Side-chain swaps on a minibinder for a TetR-like transcription regulator from Paracholeplasma

The surface that the binder covers is a broad, mostly greasy groove between helices of the target, a TetR-like transcription regulator from Paracholeplasma. Leucine, isoleucine, valine, methionine and tyrosine side chains line its floor, while lysines, glutamates and an arginine sit around them. Proteins of this family typically bind DNA and switch genes off. Every structure and every outcome described here is computed; no laboratory affinity measurement supports any of them.

Target sequence: MIQTKDKIIEVVVNHIKDGSNLSELSLNQIAKEANIGKSTVYEYFKSKDEMISNTYLYLLQTYEGILLTDLIEGDFNEQMRFQLSLILKVMRDAKQLMDAIMNQSIKEVPFLSRVHEERIKVIQSNMTDRFNRIFEKGILDNQILVPRKEHKYVVQALISGLILQQANNDMKMNDEEALEFTLEQLKKILN
Starting binder sequence: SDEEKEAIKSFLEFILSFAESYGLLSKSDVKEIYPELKKYLDDVDDEDDPFDAYFKAVKLAVKLIKDGNGNPSKVVAFAFFLYFFGAFFFWLE

The predicted pose of the binder on its target:
């Protein structure tokens, strides 16, 4: 069940994505669109700035939830391909969001705060644990060698670089081809 | 540690190149920003949390663009891009 706070935030997310001017968006309009009493919105958020700040925090949590989707059953190849597909999905949504932000008249950065930084540290830890779990399976399955210390730079650059280029349509491949190519290069590095 | 500093430097160089190709930065922006970030990271205390060092580098990059007459909406998109990369792609073990 989606909590009432999240319903309010989802209205704000939709306005960000459709390019609406957030400075002109009223709490009354948001309450109406969420089908929630005006006083209830004020109980969750003291100001529009607080609501927008929480909206960006919600987006980070939503992307984390997608990236930590339960792994499918399978070997290293199947699990890593699945994980790479989640990364591509998130990168495309994030790119659309960045494009929408660039088209708005926003004067301040609403998400450079300690609360967001602390959430990001937790997300990074969870992503590290997710990749370590997949790599451990690859080692047990004899599909990769135990990675050396310097491999983390190359793995990080490879995954982010290729998935970013695919999300921007720069690689001239379909998604399945790009994910398979990325996996092939990863295995060459780790073998 | 020095390894963590080099990882952060390599990662920042990489993502600034992508920010340029996404239209978030110009080539001259990248050339102005990266040397300052590299200098900052060389001076960071080895005992600092590498993520704290990364966030300070992000804030420095945002400041340099704002001072260089950056478009405000572009600055916000650039900051989100760096935050997003920090959250989801900067995997230190």
């Amino acid at each position: 069940m989606i909590q009432t706070k999240d319903k309010i935030i989802e209205v704000v997310v939709n306005h960000i994505k459709d390019g609406s001017n957030l400075s002109e968006l009223s709490l009354n309009q948001i309450a109406k669109e969420a089908n929630i009493g005006k006083s209830t919105v004020y109980e969750y958020f003291k100001s529009k700035d607080e609501m927008i700040s929480n909206t960006y925090l919600y987006l980070l949590q939503t992307y984390e939830g997608i990236l930590l989707t339960d792994l499918i059953e399978g070997d290293f190849n199947e699990q890593m391909r699945f994980q790479l597909s989640l990364i591509l999905k998130v990168m495309r949504d994030a790119k659309q969001l960045m494009d929408a932000i660039m088209n708005q008249s926003i004067k301040e950065v609403p998400f450079l705060s300690r609360v967001h930084e602390e959430r990001i540290k937790v997300i990074q830890s969870n992503m590290t644990d997710r990749f370590n779990r997949i790599f451990e399976k690859g080692i047990l399955d004899n599909q990769i060698l135990v990675p050396r210390k310097e491999h983390k730079y190359v793995v990080q650059a490879l995954i982010s670089g290729l998935i970013l280029q695919q999300a921007n349509n720069d690689m001239k491949m379909n998604d399945e081809e790009a994910l398979e190519f990325t996996l092939e290069q990863l295995k060459k590095i780790l073998n | 540690s020095d390894e963590e500093k080099e990882a952060i430097k390599s990662f920042l160089e990489f993502i600034l190149s992508f920010a340029e190709s996404y239209g978030l930065l110009s080539k001259s922006d990248v050339k102005e920003i990266y040397p300052e970030l590299k200098k900052y990271l060389d001076d960071v205390d080895d005992e600092d949390d590498p993520f704290d060092a990364y966030f300070k580098a992000v804030k420095l990059a945002v400041k340099l663009i704002k001072d260089g007459n950056g478009n405000p909406s572009k600055v916000v998109a650039f900051a989100f891009f760096l935050y997003f990369f920090g959250a989801f792609f900067f995997w230190l073990e």

Three helices of the starting binder make most of the contact. Helix 1 lies along target residues Y153, Q156, S160, G161 and L164. Helix 3 sits over E117, I120, K121 and Q124. Helix 4 fills the groove itself, with binder residues F80, F84, F88 and F89 set among L60, Y63, M91, M98 and I101. Each round below changes one or two binder residues in the incumbent, the best design so far.

The first round pairs K74E with F80L, both on helix 4. K74 only grazes the target's M102, whereas F80 lies against L97, M98, I101 and F111. The binder with K74E and F80L is predicted to underperform the incumbent, which stays. Neither new side chain is placed reliably enough to read its contacts. Leucine is smaller than phenylalanine and has no aromatic ring, so it probably fills this greasy site less well, but the pairing leaves the two swaps unseparated.

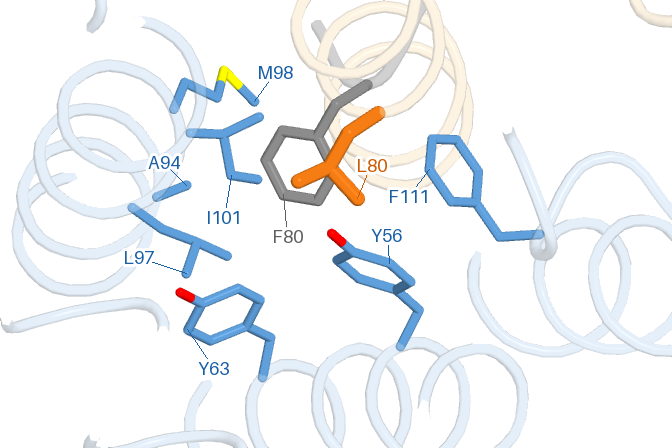
F80L in close-up, with the old side chain in gray, the new one in orange and target residues including L97, M98, I101 and F111 in blue. Only one of the repeated predictions is pictured each time, with dashes for its possible hydrogen bonds; the text follows the consensus of the predictions, so the two can differ.

The next round is F55R, on helix 3. F55 rests on the target's E117, I120 and K121. Bottom line on F55R: poorer predicted binding, and the incumbent is kept. The model gives no dependable position for R55. A likely cost is the loss of an aromatic side chain beside I120, with a positive charge brought near K121 instead.

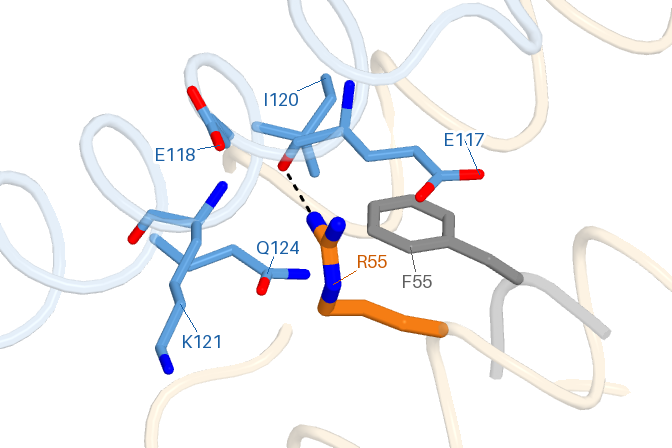
F55R in close-up, with target residues E117, E118, I120, K121 and Q124.

V76S and L92W come together in the following round. V76, on helix 4, touches the target's I101, I106, V109 and F111; L92, in the loop at the end of the chain, has only slight contact with Q124 and T128. Predicted binding by the V76S and L92W variant surpasses that of the incumbent, and this design takes its place. S76 now hydrogen-bonds to Y56, and W92 lies against Y153. Elsewhere, F80 gains L59, while E3 loses its salt bridge with K149 and F55 loses K121. The new polar and aromatic contacts plausibly outweigh those losses, though the share owed to each swap is unknown.

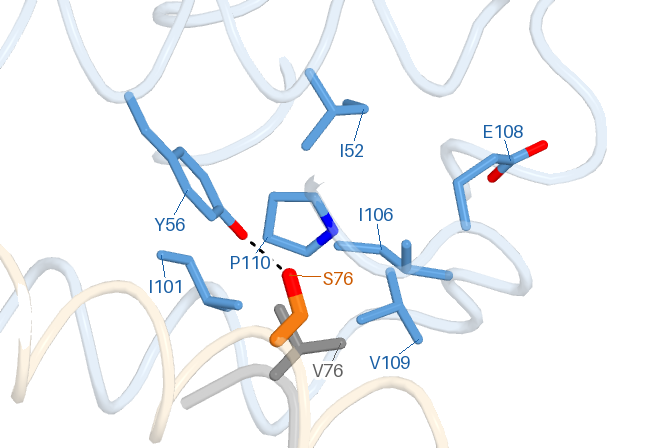
V76S in close-up, with target residues including Y56, I101, I106 and V109.

D52E and F81E are the next pair. D52, on helix 3, forms a salt bridge with the target's K121 but also sits near the like-charged E118; F81, on helix 4, covers M98. The D52E and F81E variant is modelled as engaging the target far less strongly than the incumbent, which is retained. Neither glutamate has a trustworthy placement. A charge at position 81 would sit poorly beside greasy M98, a plausible contributor, but the round cannot divide the loss between the swaps.

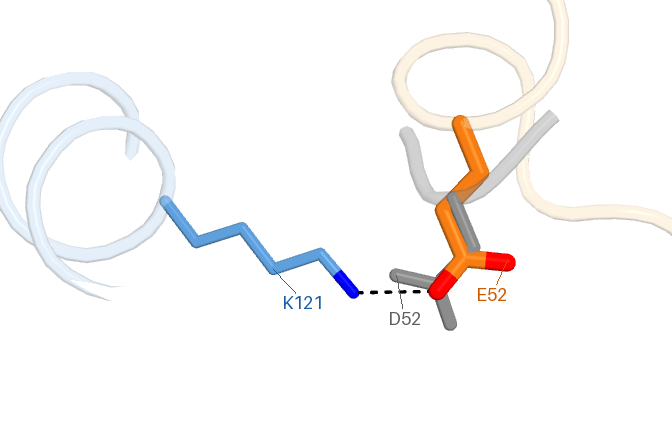
D52E in close-up, with target residue K121.

F18L, on helix 1, is then combined with F89L, on helix 4. F18 touches the target's L164. F89 covers I87, M91 and S160, and its backbone hydrogen-bonds to Q156. Here is what F18L and F89L do to this binder: together they lower its predicted affinity, so the incumbent remains. L18 makes only marginal contact with K95 and M98, and L89 keeps S160 alone. F14, F55 and F85 each pick up a contact, but F11 loses Q156 and P72 loses K107. The smaller leucines probably cover less of the surface, with no way to tell which matters more.

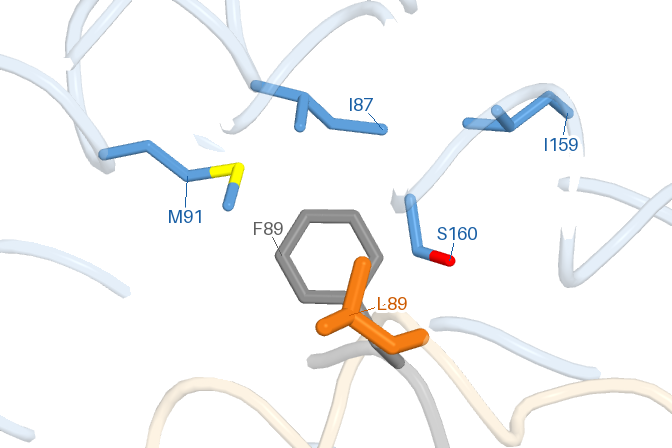
F89L in close-up, with target residues I87, M91, I159 and S160.

Next is F84W, on helix 4. F84 is enclosed by the target's L60, Y63, V90, M91 and A94. The binder with F84W is predicted to underperform the incumbent by a wide margin, and the swap is dropped. W84 cannot be located with confidence. Tryptophan is bulkier than phenylalanine, so the pocket may lack room for it.

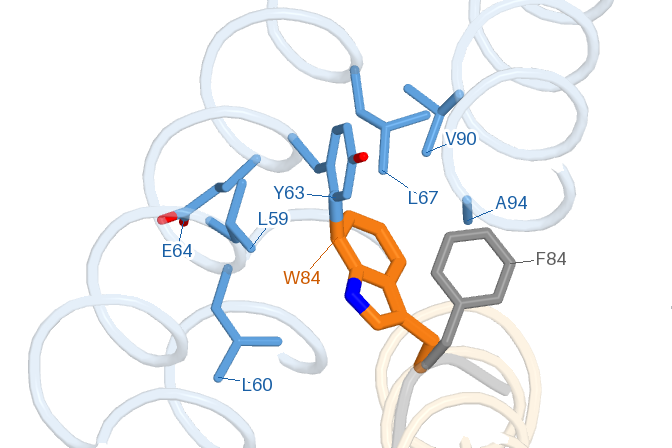
F84W in close-up, with target residues including L60, Y63, V90 and A94.

D52W returns to helix 3. As before, D52 pairs with the target's K121 and sits close to the like-charged E118. Bottom line on D52W: improved predicted binding, and the variant becomes the incumbent. W52 spreads over R114, E117, E118 and K121. The salt bridge is gone, but so is the acid beside E118, and the larger aromatic side chain reaches more of the target; that trade may explain the gain.

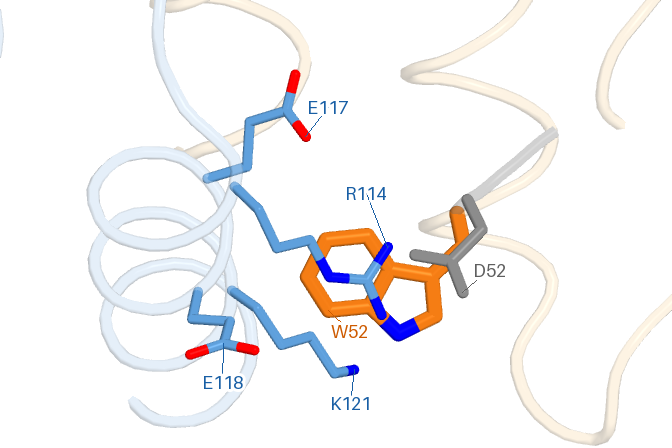
D52W in close-up, with target residues R114, E117, E118 and K121.

A87I enlarges a small residue on helix 4. A87 touches the target's I123. Predicted binding by the A87I variant trails far behind that of the incumbent, which stands. I87 actually meets more of the target, reaching L60, I120 and I123, while F55 loses I120. The added contacts do not explain the drop; crowding by the bulkier side chain is one possibility.

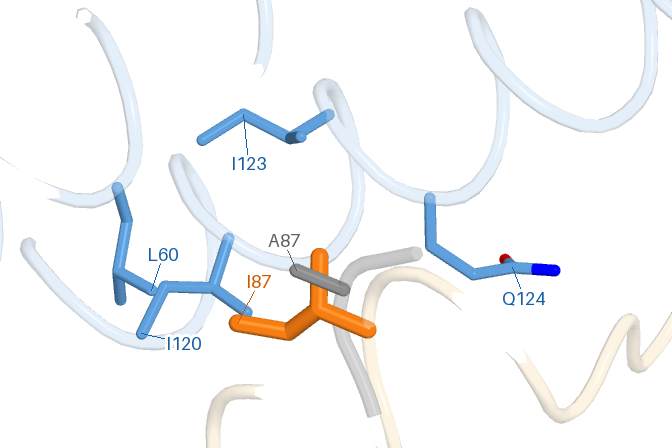
A87I in close-up, with target residues L60, I120, I123 and Q124.

F14R moves to helix 1, where F14 lies on the target's A157 and G161. The F14R variant is modelled as engaging the target more strongly than the incumbent, and it is carried forward. R14 keeps A157 but not G161. On helix 3, K66 gains V109 while V62 loses F111. These changes are small and do not account for the improvement.

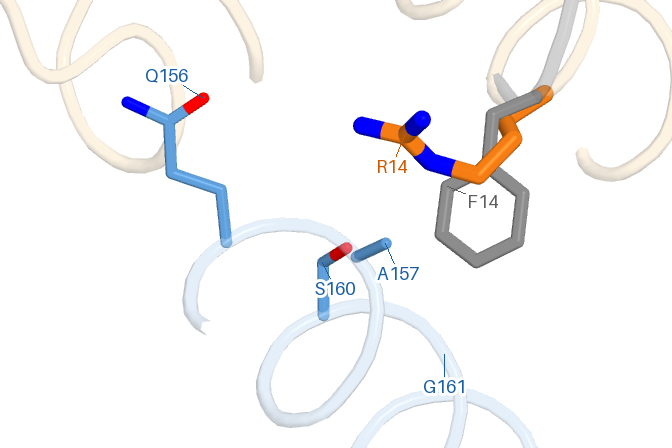
F14R in close-up, with target residues Q156, A157, S160 and G161.

F80M and F90Y share the next round. F80 now nestles among the target's Y56, L59, L60, L97, M98 and I101; F90, in the end loop, hydrogen-bonds to Q124 through its backbone. Here is what F80M and F90Y do to this binder: they sharply lower its predicted affinity, and the incumbent holds. Neither new residue has a reliable position. Methionine is greasy but lacks an aromatic ring, which may matter at position 80, although F90Y could also contribute.

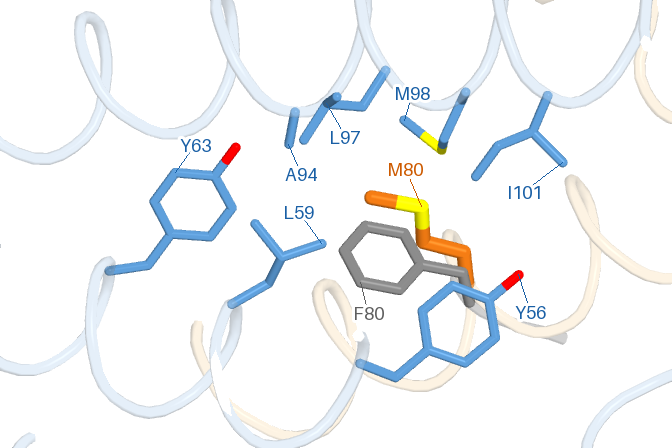
F80M in close-up, with target residues including Y56, L59, L97, M98 and I101.

F81Y adds a single hydroxyl group on helix 4, where F81 sits against the target's M98. The binder with F81Y is predicted to underperform the incumbent badly, so F81 stays. Y81 still touches M98, V62 regains F111 and A87 adds I120, so the contacts give no sign of the loss. The extra polar group may be unwelcome in such greasy surroundings.

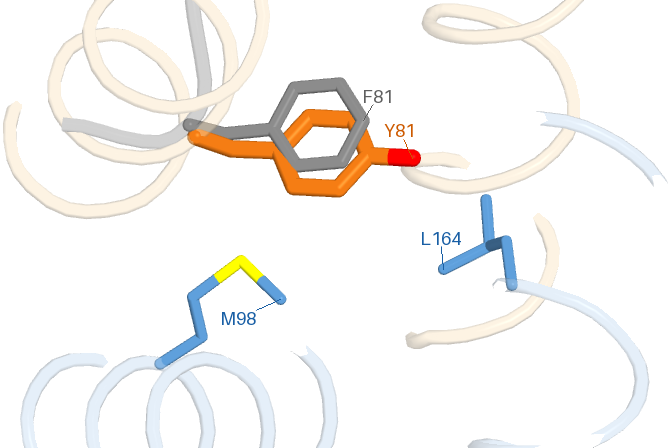
F81Y in close-up, with target residues M98 and L164.

A87I is then repeated, now with R14 in the background. A87 again touches the target's I123. Bottom line on A87I: much poorer predicted binding, with the incumbent unchanged. I87 once more reaches L60, I120 and I123. This time W52 loses E118, K66 loses V109, and S76 loses its hydrogen bond to Y56. Crowding that disturbs neighboring contacts would fit both results.

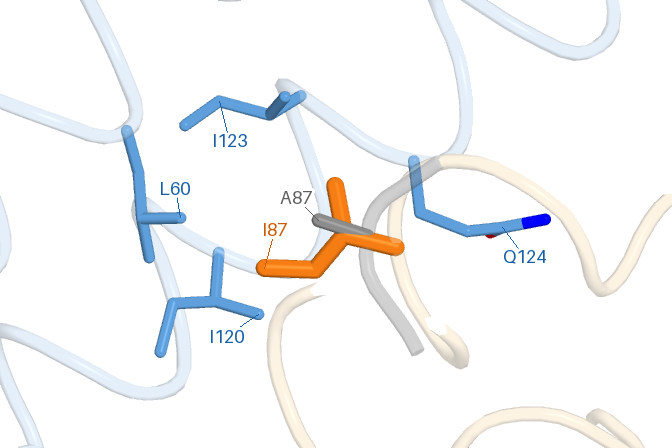
A87I in close-up on the incumbent carrying R14, with target residues L60, I120, I123 and Q124.

The same swap appears again alongside N71D. N71, in a loop, has no steady contact with the target, and A87 touches I123. Predicted binding by the N71D and A87I variant falls far short of the incumbent's, and neither swap is kept. Both new side chains are poorly defined in the model. A87I alone gives a similarly large loss, so this round says little about N71D.

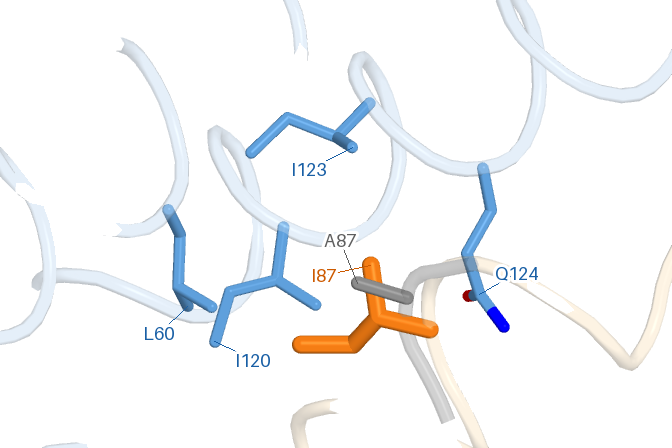
A87I in close-up from the round shared with N71D, with target residues L60, I120, I123 and Q124.

F84N and G86Q both fall on helix 4. F84 fills the space between the target's L60, Y63, V90, M91 and A94, while G86 makes only faint contact with Q124. The F84N and G86Q variant is modelled as engaging the target far less strongly than the incumbent, which survives. Neither replacement can be placed confidently. Asparagine is small and polar, a poor match for greasy neighbors, though G86Q may share the blame.

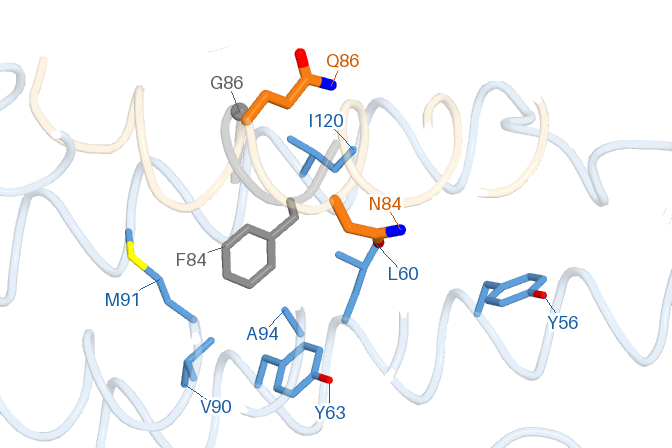
F84N and G86Q in close-up, with target residues including L60, Y63, M91, A94 and I120.

A77S is a small swap on helix 4, where A77 touches the target's I101 and M102. Here is what A77S does to this binder: it greatly lowers predicted affinity, and the incumbent is unchanged. S77 has no clear pose. Its hydroxyl may be costly beside two greasy side chains.

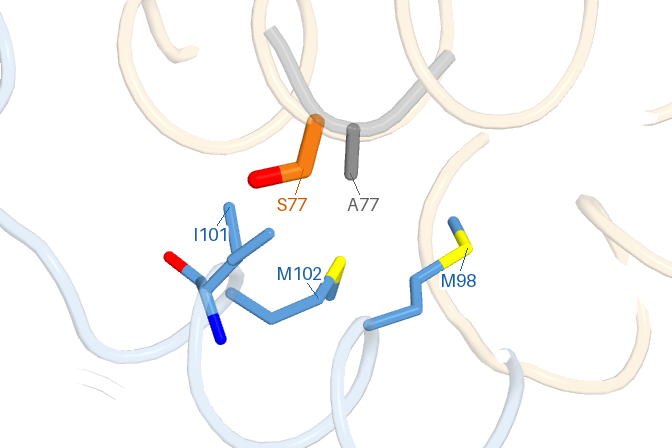
A77S in close-up, with target residues M98, I101 and M102.

The best design overall carries F14R, D52W, V76S and L92W, and is predicted to bind far better than the starting binder.

Final binder sequence: SDEEKEAIKSFLERILSFAESYGLLSKSDVKEIYPELKKYLDDVDDEDDPFWAYFKAVKLAVKLIKDGNGNPSKVSAFAFFLYFFGAFFFWWE

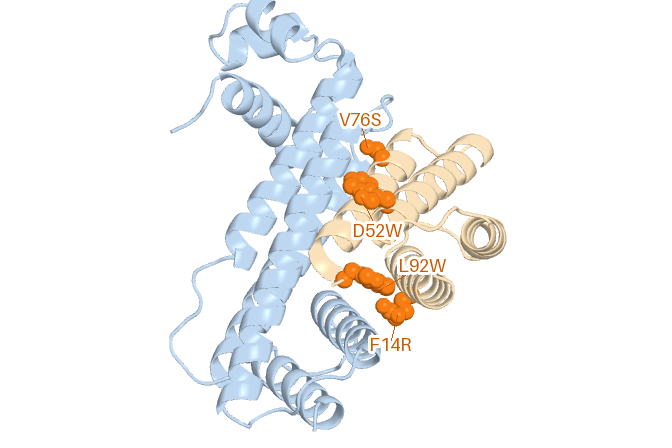
The whole final complex, with the target in pale blue, the binder in pale orange and the side chains that differ from the start as orange spheres.

The predictions favor a binder that fills this target's groove with closely fitted greasy side chains. On helix 4, phenylalanine at 84 suits the pocket of L60, Y63, V90, M91 and A94: tryptophan alone fares far worse, as does asparagine alongside G86Q. Phenylalanine also looks best at 80, among L59, L97, M98 and I101, though leucine and methionine are each seen only with a second swap. At 81, beside M98, even a tyrosine hydroxyl is costly. Alanine is favored at 77 over serine and at 87 over isoleucine, so small size and lack of polarity both count. Around this core, aromatic residues at 55 and 52 suit the mixed patch of R114, E117, I120 and K121. Arginine at 14 is preferred to phenylalanine for reasons the contacts leave open. Serine at 76, near Y56, and tryptophan at 92, against Y153, help as a pair. What to avoid is polarity or charge against the greasy floor, and extra bulk where the fit is already tight; a polar group seems worthwhile where the target offers it a partner.